Mutating a nanobody against a HicB family antitoxin

The target was a type II toxin-antitoxin system HicB family antitoxin from Chloroflexota.

Target sequence: MTQRFAISVALDDYGHLTGSVPALEGCAATGRDMEEMLERLEEEVKLQLTDRGEIDGDIELVGYDIRVV

Starting nanobody (both chains numbered sequentially, with no antibody scheme): QVQLVESGGGLVQAGGSLRLSCAASGSTDSILLMGWYRQAPGKERELVAAIFIEVGEAYYADSVKGRFTISRDNAKNTVYLQMNSLKPEDTAVYYCAAFVASSRKNYWGQGTQVTVSS

Predicted starting complex, target first:
């Protein structure tokens, strides 16, 4: 089963990209580019789902919502 | 596959201007974000400016706000970086980058040198 999570993306003042998952409170990651940030965010999602006993197969990050801070 | 070609770098006096161009070719339909990173000797690569291609929203590092402007062409496969009021600390190799959402990959150009002399 593929679990899909919408994400929000923002750029910080240091040129780093931050992604967050609104459906999972506190689930966020940063990276110096989109690839690095998404890799870290996917790992954070897996960790949080595993801690909750809710992991059920593959994870897919979708719906790249751009946030203006 | 996406190929990126930068141009427009060079040597300029402090206070001067340069315009960088980055043309994307190949499978460009899924490009979400294009931007410019720079790397000076002994420093980490840093994001300078980025534009989300479909919505046109642009972001700038604080160090370049008010001096640099990122824009895109009508076909949304070329981005430009207008660099005004250049300072010696802007000296770096500037890399164009494009993030392709469908493959979740960054593609990088070969870089163009910008040198600002005092």
């Amino acid at each position: 089963m593929t679990q899909r999570f919408a994400i929000s993306v923002a750029l910080d003042d240091y040129g780093h990209l931050t992604g967050s998952v609104p459906a999972l409170e506190g689930c966020a990651a940063t990276g110096r580019d989109m690839e690095e940030m998404l890799e870290r965010l996917e790992e954070e999602v897996k960790l949080q789902l595993t801690d909750r006993g809710e992991i059920d197969g593959d994870i897919e990050l979708v719906g790249y919502d751009i946030r203006v801070v | 596959q996406v190929q990126l070609v930068e141009s427009g770098g060079g040597l300029v006096q402090a206070g001067g201007s340069l315009r960088l161009s980055c043309a994307a070719s190949g499978s460009t339909d899924s490009i979400l974000l294009m931007g410019w990173y720079r790397q000076a000797p002994g420093k980490e690569r840093e994001l300078v400016a980025a534009i989300f291609i479909e919505v046109g929203e642009a972001y700038y590092a604080d160090s370049v706000k008010g001096r640099f402007t990122i824009s895109r062409d009508n076909a949304k496969n070329t981005v430009y970086l207008q660099m005004n009021s250049l300072k010696p600390e802007d000296t770096a190799v500037y890399y164009c980058a494009a993030f392709v959402a469908s493959s979740r990959k960054n593609y990088w150009g070969q870089g163009t040198q910008v040198t600002v002399s005092s």

All structures and all gains or losses in binding were computed, and none was checked by experiment.

The first variant combined Tyr59Trp in the nanobody's CDR2 with Arg104Lys in CDR3. The starting design could not be placed reliably on the target, so neither old residue had assignable contacts. The variant was predicted to bind better and became the reference, the design on which further mutations were made. Trp59 lay against target Leu11, Tyr14, Gly15 and Val68 and hydrogen-bonded to the backbone of Asp12, while Lys104 formed a salt bridge with target Glu60. The broad indole ring and the charge pair could each have anchored a loop, but their effects were not separated.

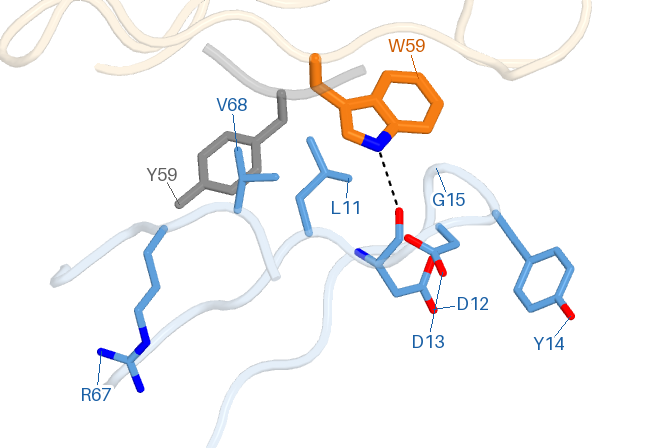
Tyr59Trp near target Leu11, Asp12, Tyr14, Gly15 and Val68, with the old side chain gray, the new one orange and target residues blue. These views use one predicted model apiece and draw its polar contacts as dashes; the text follows the consensus of the predictions, so the two can differ.

Leu32Ile changed a CDR1 leucine that rested against target Tyr64 and Ile66. The mutation was predicted to be tolerated, with no clear gain, and the reference kept leucine. Isoleucine reached the same residues, and neighboring binder Leu33 picked up a contact with target Met34. This hydrophobic patch seemed to accept either isomer.

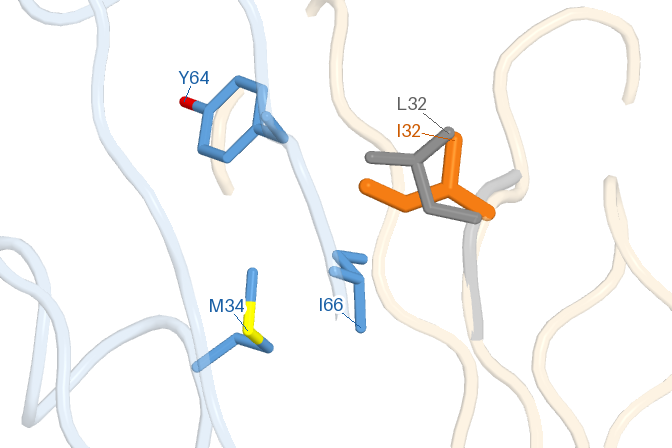
Leu32Ile with target Met34, Tyr64 and Ile66.

Phe99Gly removed a CDR3 ring that sat against target Met34, Leu38 and Tyr64. It was predicted to impair binding and was dropped. The variant had no dependable placement on the target. Glycine presumably left those hydrophobic side chains uncovered and may also have loosened the loop.

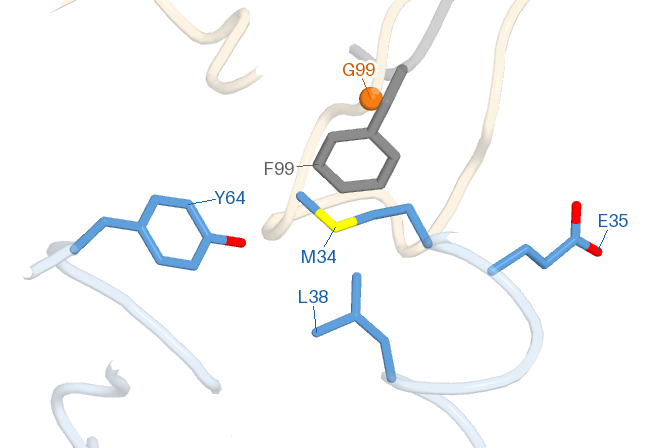
Phe99Gly with target Met34, Leu38 and Tyr64.

Glu57Tyr replaced a CDR2 glutamate in contact with target Val68. The calculation favored it, and it entered the reference. Tyr57 also lay against Val68, while binder Phe52 and Trp59 lost their contacts with that valine. An aromatic ring probably made a better cover for the nonpolar side chain than a carboxylate, which is costly to remove from water.

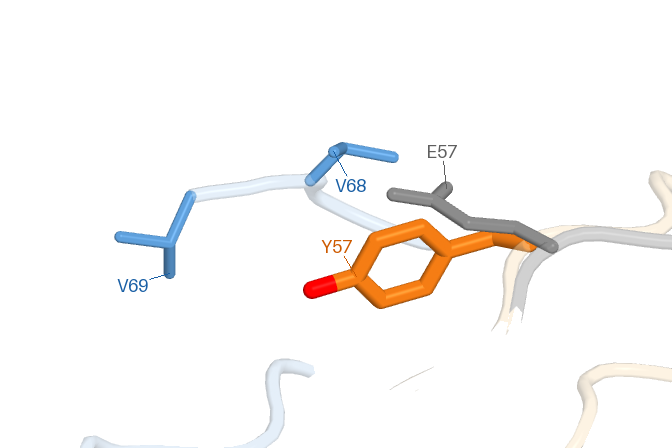
Glu57Tyr beside target Val68 and Val69.

Trp59Asn and Asn106His were made together. Trp59 had touched target Leu11, Tyr14 and Gly15 and bonded to the Asp12 backbone. Asn106, in CDR3, had contacted and hydrogen-bonded to target Asp33, with its own backbone bonded to Glu35. The pair was predicted to bind worse and was not kept. Asn59 touched only target Leu11, bonding to its backbone, while His106 lay along target Asp33, Met34 and Glu35 and retained the backbone bond. Binder Tyr37 lost its hydrogen bond to the target Arg32 backbone, and binder Phe52 lost contact with target Leu11. Removal of the indole surface was a plausible cause, although the histidine could have contributed.

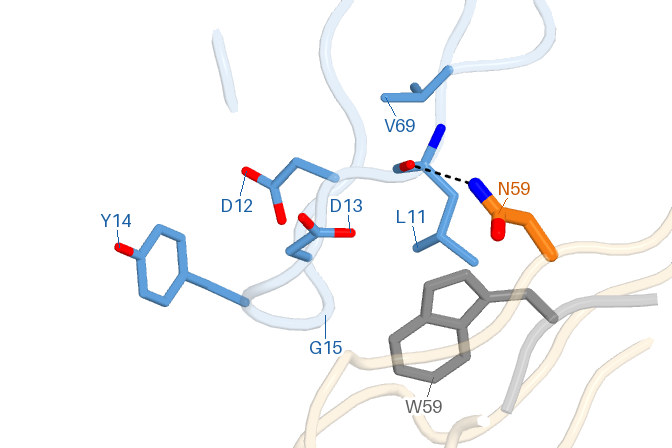
Trp59Asn with target Leu11, Asp12, Tyr14 and Gly15.

Phe99Ile put a branched aliphatic side chain in place of the CDR3 ring contacting target Met34, Leu38 and Tyr64. It was predicted to be severely damaging, so Phe99 stayed. No convincing complex emerged, which suggested that hydrophobicity alone was insufficient at this position.

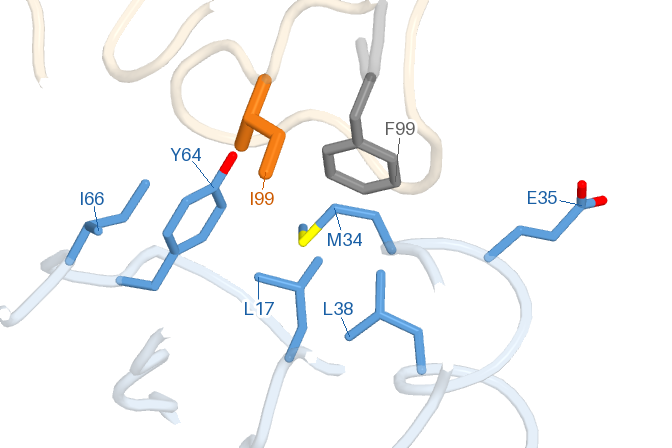
Phe99Ile among target Leu17, Met34, Leu38, Tyr64 and Ile66.

Phe99Val exchanged the same ring, with its contacts to target Met34, Leu38 and Tyr64, for a shorter branched residue. The variant was predicted to bind far worse and was discarded. Its position on the target was uncertain. Like isoleucine, valine branches next to the backbone and probably could not reproduce the reach or flat face of phenylalanine.

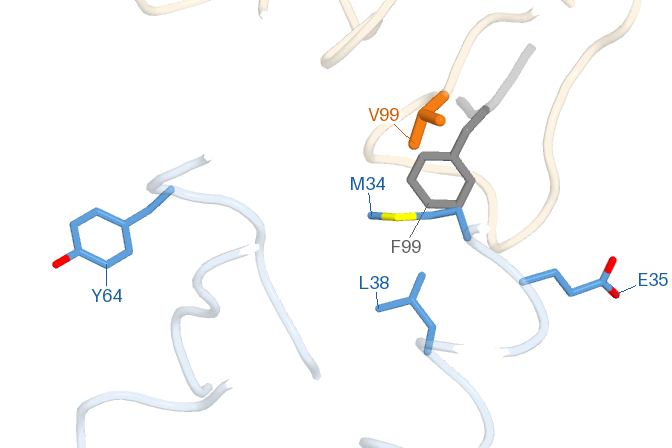
Phe99Val with target Met34, Glu35, Leu38 and Tyr64.

Asn106Val replaced the CDR3 asparagine that touched and hydrogen-bonded to target Asp33 and bonded through its backbone to Glu35. The mutation was predicted to improve binding and was carried forward. Val106 gave up the Asp33 hydrogen bond, kept the backbone bond, and fitted against target Asp33, Met34 and Glu35. Close nonpolar contact at the start of this target helix may have been worth more than a polar bond competing with water. Valine may also have steadied the binder's backbone.

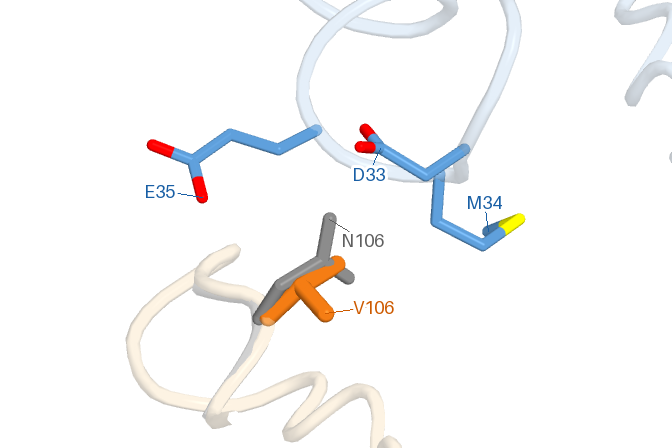
Asn106Val beside target Asp33, Met34 and Glu35.

Lys105Leu altered a CDR3 lysine that only grazed target Glu35. The calculation strongly disfavored it, and lysine was retained. The variant could not be positioned with confidence. So slight a contact did not explain so large an effect, though the lysine may have supplied longer-range attraction to this acidic part of the target.

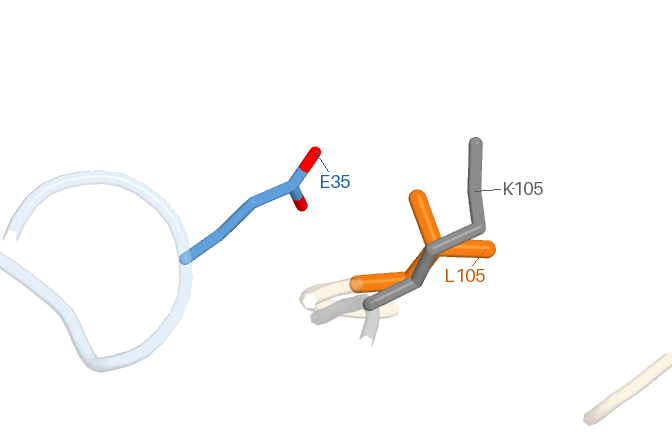
Lys105Leu near target Glu35, with the variant laid onto the reference's pose.

Phe99His offered a different ring to target Met34, Leu38 and Tyr64, the partners of the CDR3 phenylalanine. It was predicted to impair binding greatly, and the reference was unchanged. No reliable binding geometry was found. Histidine is flat but smaller and more polar, so the substitutions at this position together suggested a need for both the shape and the nonpolar character of a phenyl ring.

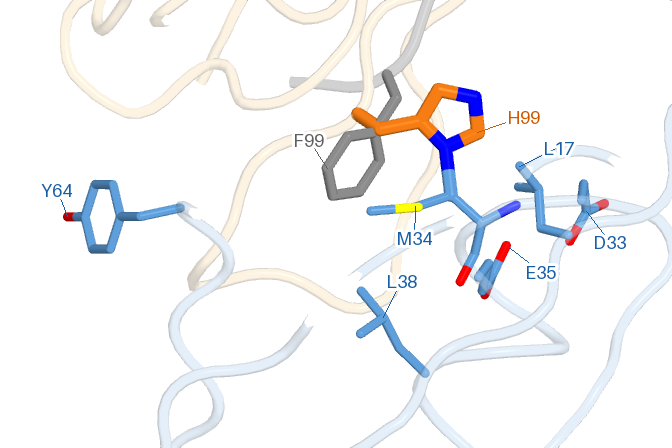
Phe99His among target Leu17, Met34, Leu38 and Tyr64.

Trp59Tyr was paired with Val106Thr. In CDR2, Trp59 had covered target Leu11, Tyr14 and Gly15 and bonded to the Asp12 backbone. In CDR3, Val106 had lain along target Asp33, Met34 and Glu35, with a backbone bond to Glu35. This variant was predicted to bind much worse and was set aside. The modelled complex was too uncertain to assign contacts. Both mutations reduced nonpolar surface and introduced a hydroxyl, and either could have been responsible.

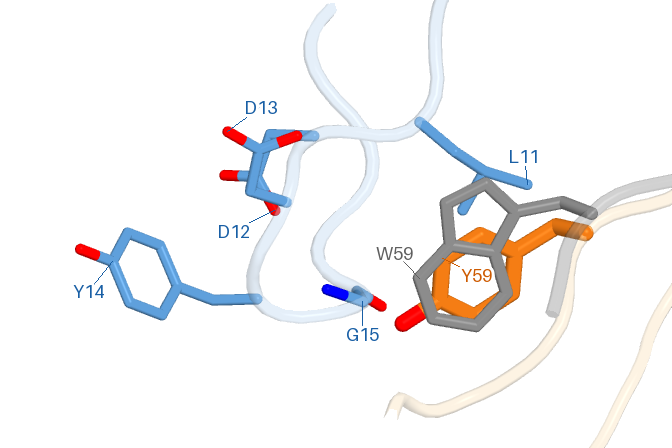
Trp59Tyr from the double variant, with target Leu11, Asp12, Tyr14 and Gly15.

Trp59Tyr was then made alone, replacing the indole that met target Leu11, Tyr14, Gly15 and the Asp12 backbone. It was predicted to be highly damaging, and tryptophan stayed. Tyr59 still touched target Leu11 and Gly15, but it missed Tyr14 and bonded to the backbone of Gly15 instead of Asp12. Binder framework residue Leu47 also lost contact with target Leu11. The larger indole apparently fitted this stretch better. This mutation could therefore have accounted for the preceding result, leaving the effect of Val106Thr unknown.

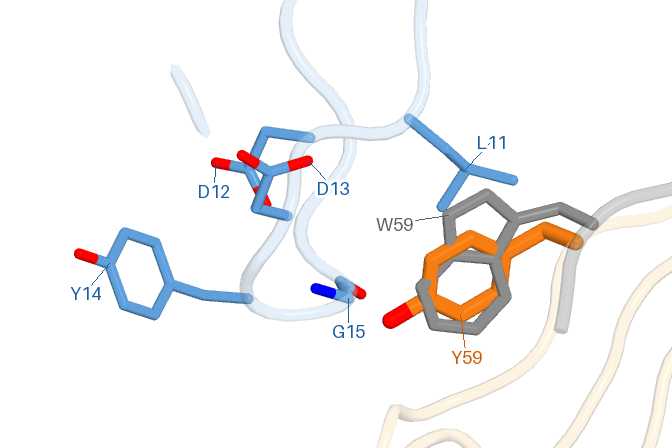
Trp59Tyr alone, with target Leu11, Asp12, Tyr14 and Gly15.

Tyr57Leu replaced the CDR2 ring resting on target Val68. The variant was strongly disfavored by the calculation and was not adopted. Leu57 still touched Val68, and binder Phe52 regained its contact there, so the contacts did not explain the loss. Since tyrosine outperformed both glutamate and leucine, its advantage probably involved its ring or hydroxyl rather than just the absence of charge.

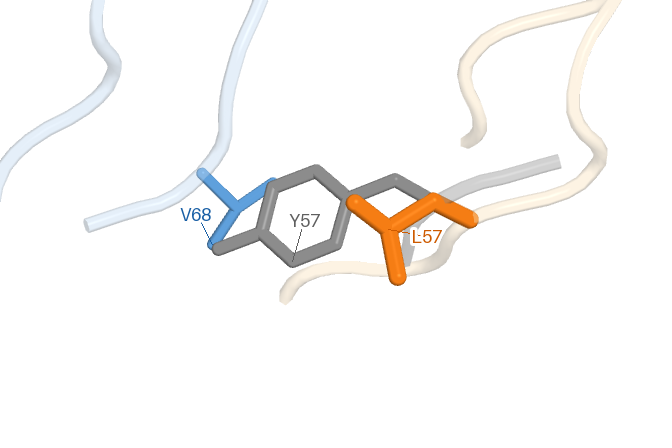
Tyr57Leu beside target Val68.

Leu32Lys, Phe52Leu and Lys104Tyr changed all three CDRs at once. Leu32 had touched target Tyr64, Phe52 had touched target Leu11 and Ile66, and Lys104 had hydrogen-bonded to target Tyr64 and the Leu61 backbone. The combination was predicted to bind far worse and was dropped. It yielded no trustworthy arrangement of the two chains. A charge at a hydrophobic contact, a lost CDR2 ring and a lost amino group near target Glu60 were all possible causes.

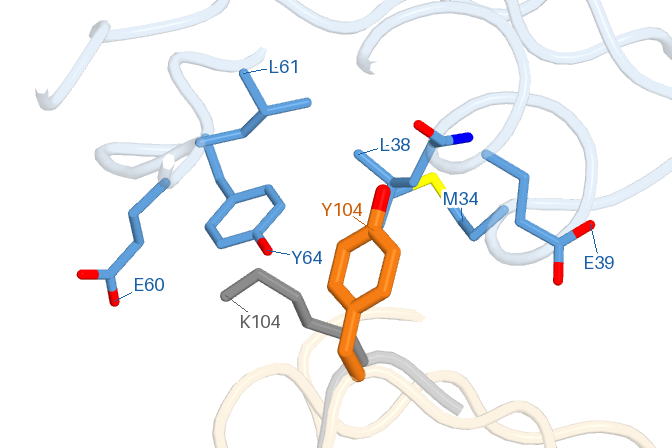
Lys104Tyr near target Glu60, Leu61 and Tyr64, with the variant laid onto the reference's pose.

Phe52Gly removed the CDR2 side chain spanning target Leu11 and Ile66. It was predicted to impair binding severely, and Phe52 was kept. The nanobody had no well-defined placement. The ring likely joined two hydrophobic parts of the target surface, although added flexibility from glycine could also have mattered.

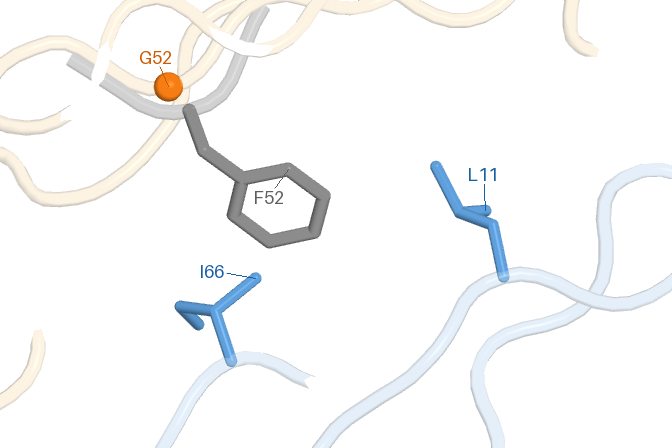
Phe52Gly with target Leu11 and Ile66, the variant superposed on the reference's pose.

Ala101Thr enlarged a CDR3 residue in contact with target Tyr64. It was predicted to be advantageous and joined the reference. Thr101 stayed against Tyr64, and binder Leu32 made contact with target Ile66 again. The somewhat larger side chain may have filled space beside the tyrosine and helped seat CDR1.

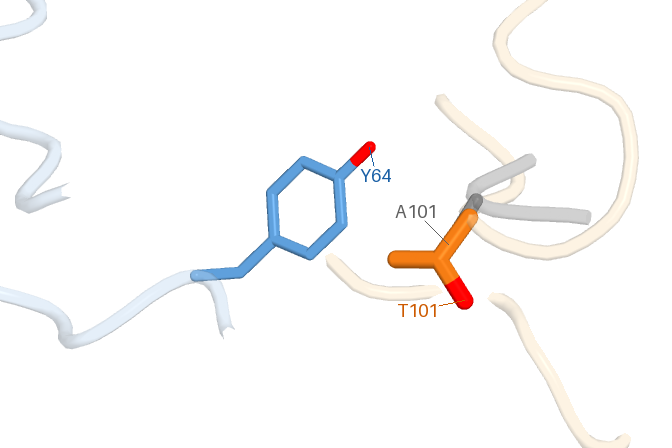
Ala101Thr beside target Tyr64.

Leu33Met, Val55Ile and Val100Leu were introduced together. Leu33 in CDR1 had only brushed target Leu17 and Met34, Val55 in CDR2 had scarcely reached target Ile66, and Val100 in CDR3 had no consistent target contact. The variant was predicted to bind better and became the reference. Met33 now pressed against target Leu17 and Ile55 against target Ile66, while Leu100 still had no steady partner. Binder Trp59 lost its bond to the target Asp12 backbone. Longer side chains plausibly closed small hydrophobic gaps, but no single mutation could be credited.

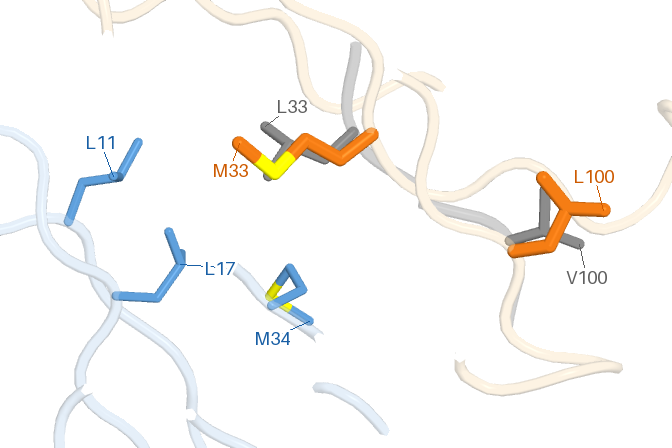
Leu33Met and Val100Leu with target Leu11, Leu17 and Met34.

Ile55Phe placed a ring where the CDR2 isoleucine met target Ile66. The calculation disfavored it, and isoleucine remained. Phe55 touched the same target residue, so the contacts offered no clear reason. The bulkier, more rigid side chain may have fitted less comfortably.

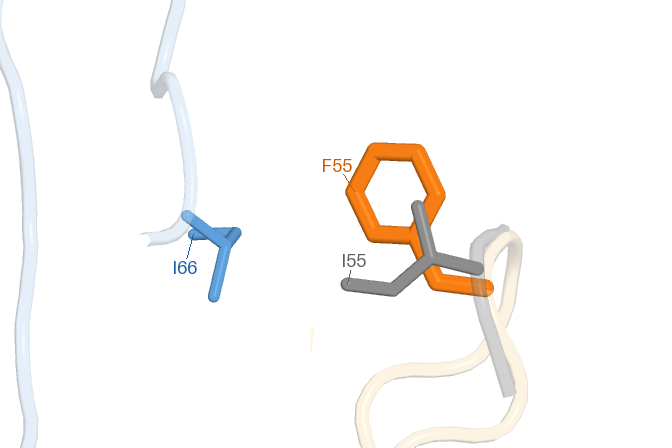
Ile55Phe beside target Ile66.

The best design overall carried Leu33Met, Val55Ile, Glu57Tyr, Tyr59Trp, Val100Leu, Ala101Thr, Arg104Lys and Asn106Val. It was predicted to bind far better than the starting nanobody, and its interface was modelled with confidence.

Final sequence: QVQLVESGGGLVQAGGSLRLSCAASGSTDSILMMGWYRQAPGKERELVAAIFIEIGYAWYADSVKGRFTISRDNAKNTVYLQMNSLKPEDTAVYYCAAFLTSSKKVYWGQGTQVTVSS

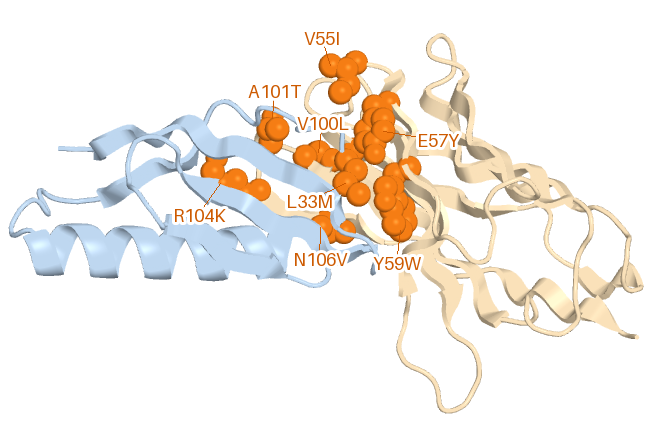
The whole final complex, with the target pale blue, the binder pale orange and side chains that differ from the start as orange spheres.

The predictions favored a binder that covered the target's hydrophobic surface with aromatic rings: Phe99 on target Met34, Leu38 and Tyr64, Phe52 on target Leu11 and Ile66, Trp59 on target Leu11 and Gly15, and Tyr57 on target Val68. Around these they favored compact branched residues, with Thr101 against target Tyr64 and Val106 against target Asp33 and Glu35. Binder position 32 accepted leucine or isoleucine, while Met33, Ile55 and Leu100 were supported only as a group.

The favored design also had two lysines facing acidic residues. Lys104 paired with target Glu60 and bonded to Tyr64 and the Leu61 backbone, though it was never tested alone, and Lys105 lay against target Glu35. The framework took part as well, with Tyr37 bonded to the target Arg32 backbone and Leu47 against target Leu11 and Gly15. The changes to avoid, according to the predictions, were smaller or non-aromatic side chains at binder positions 52, 57, 59 and 99, even relatives as close as Tyr59 or His99, along with leucine at 105 and phenylalanine at 55.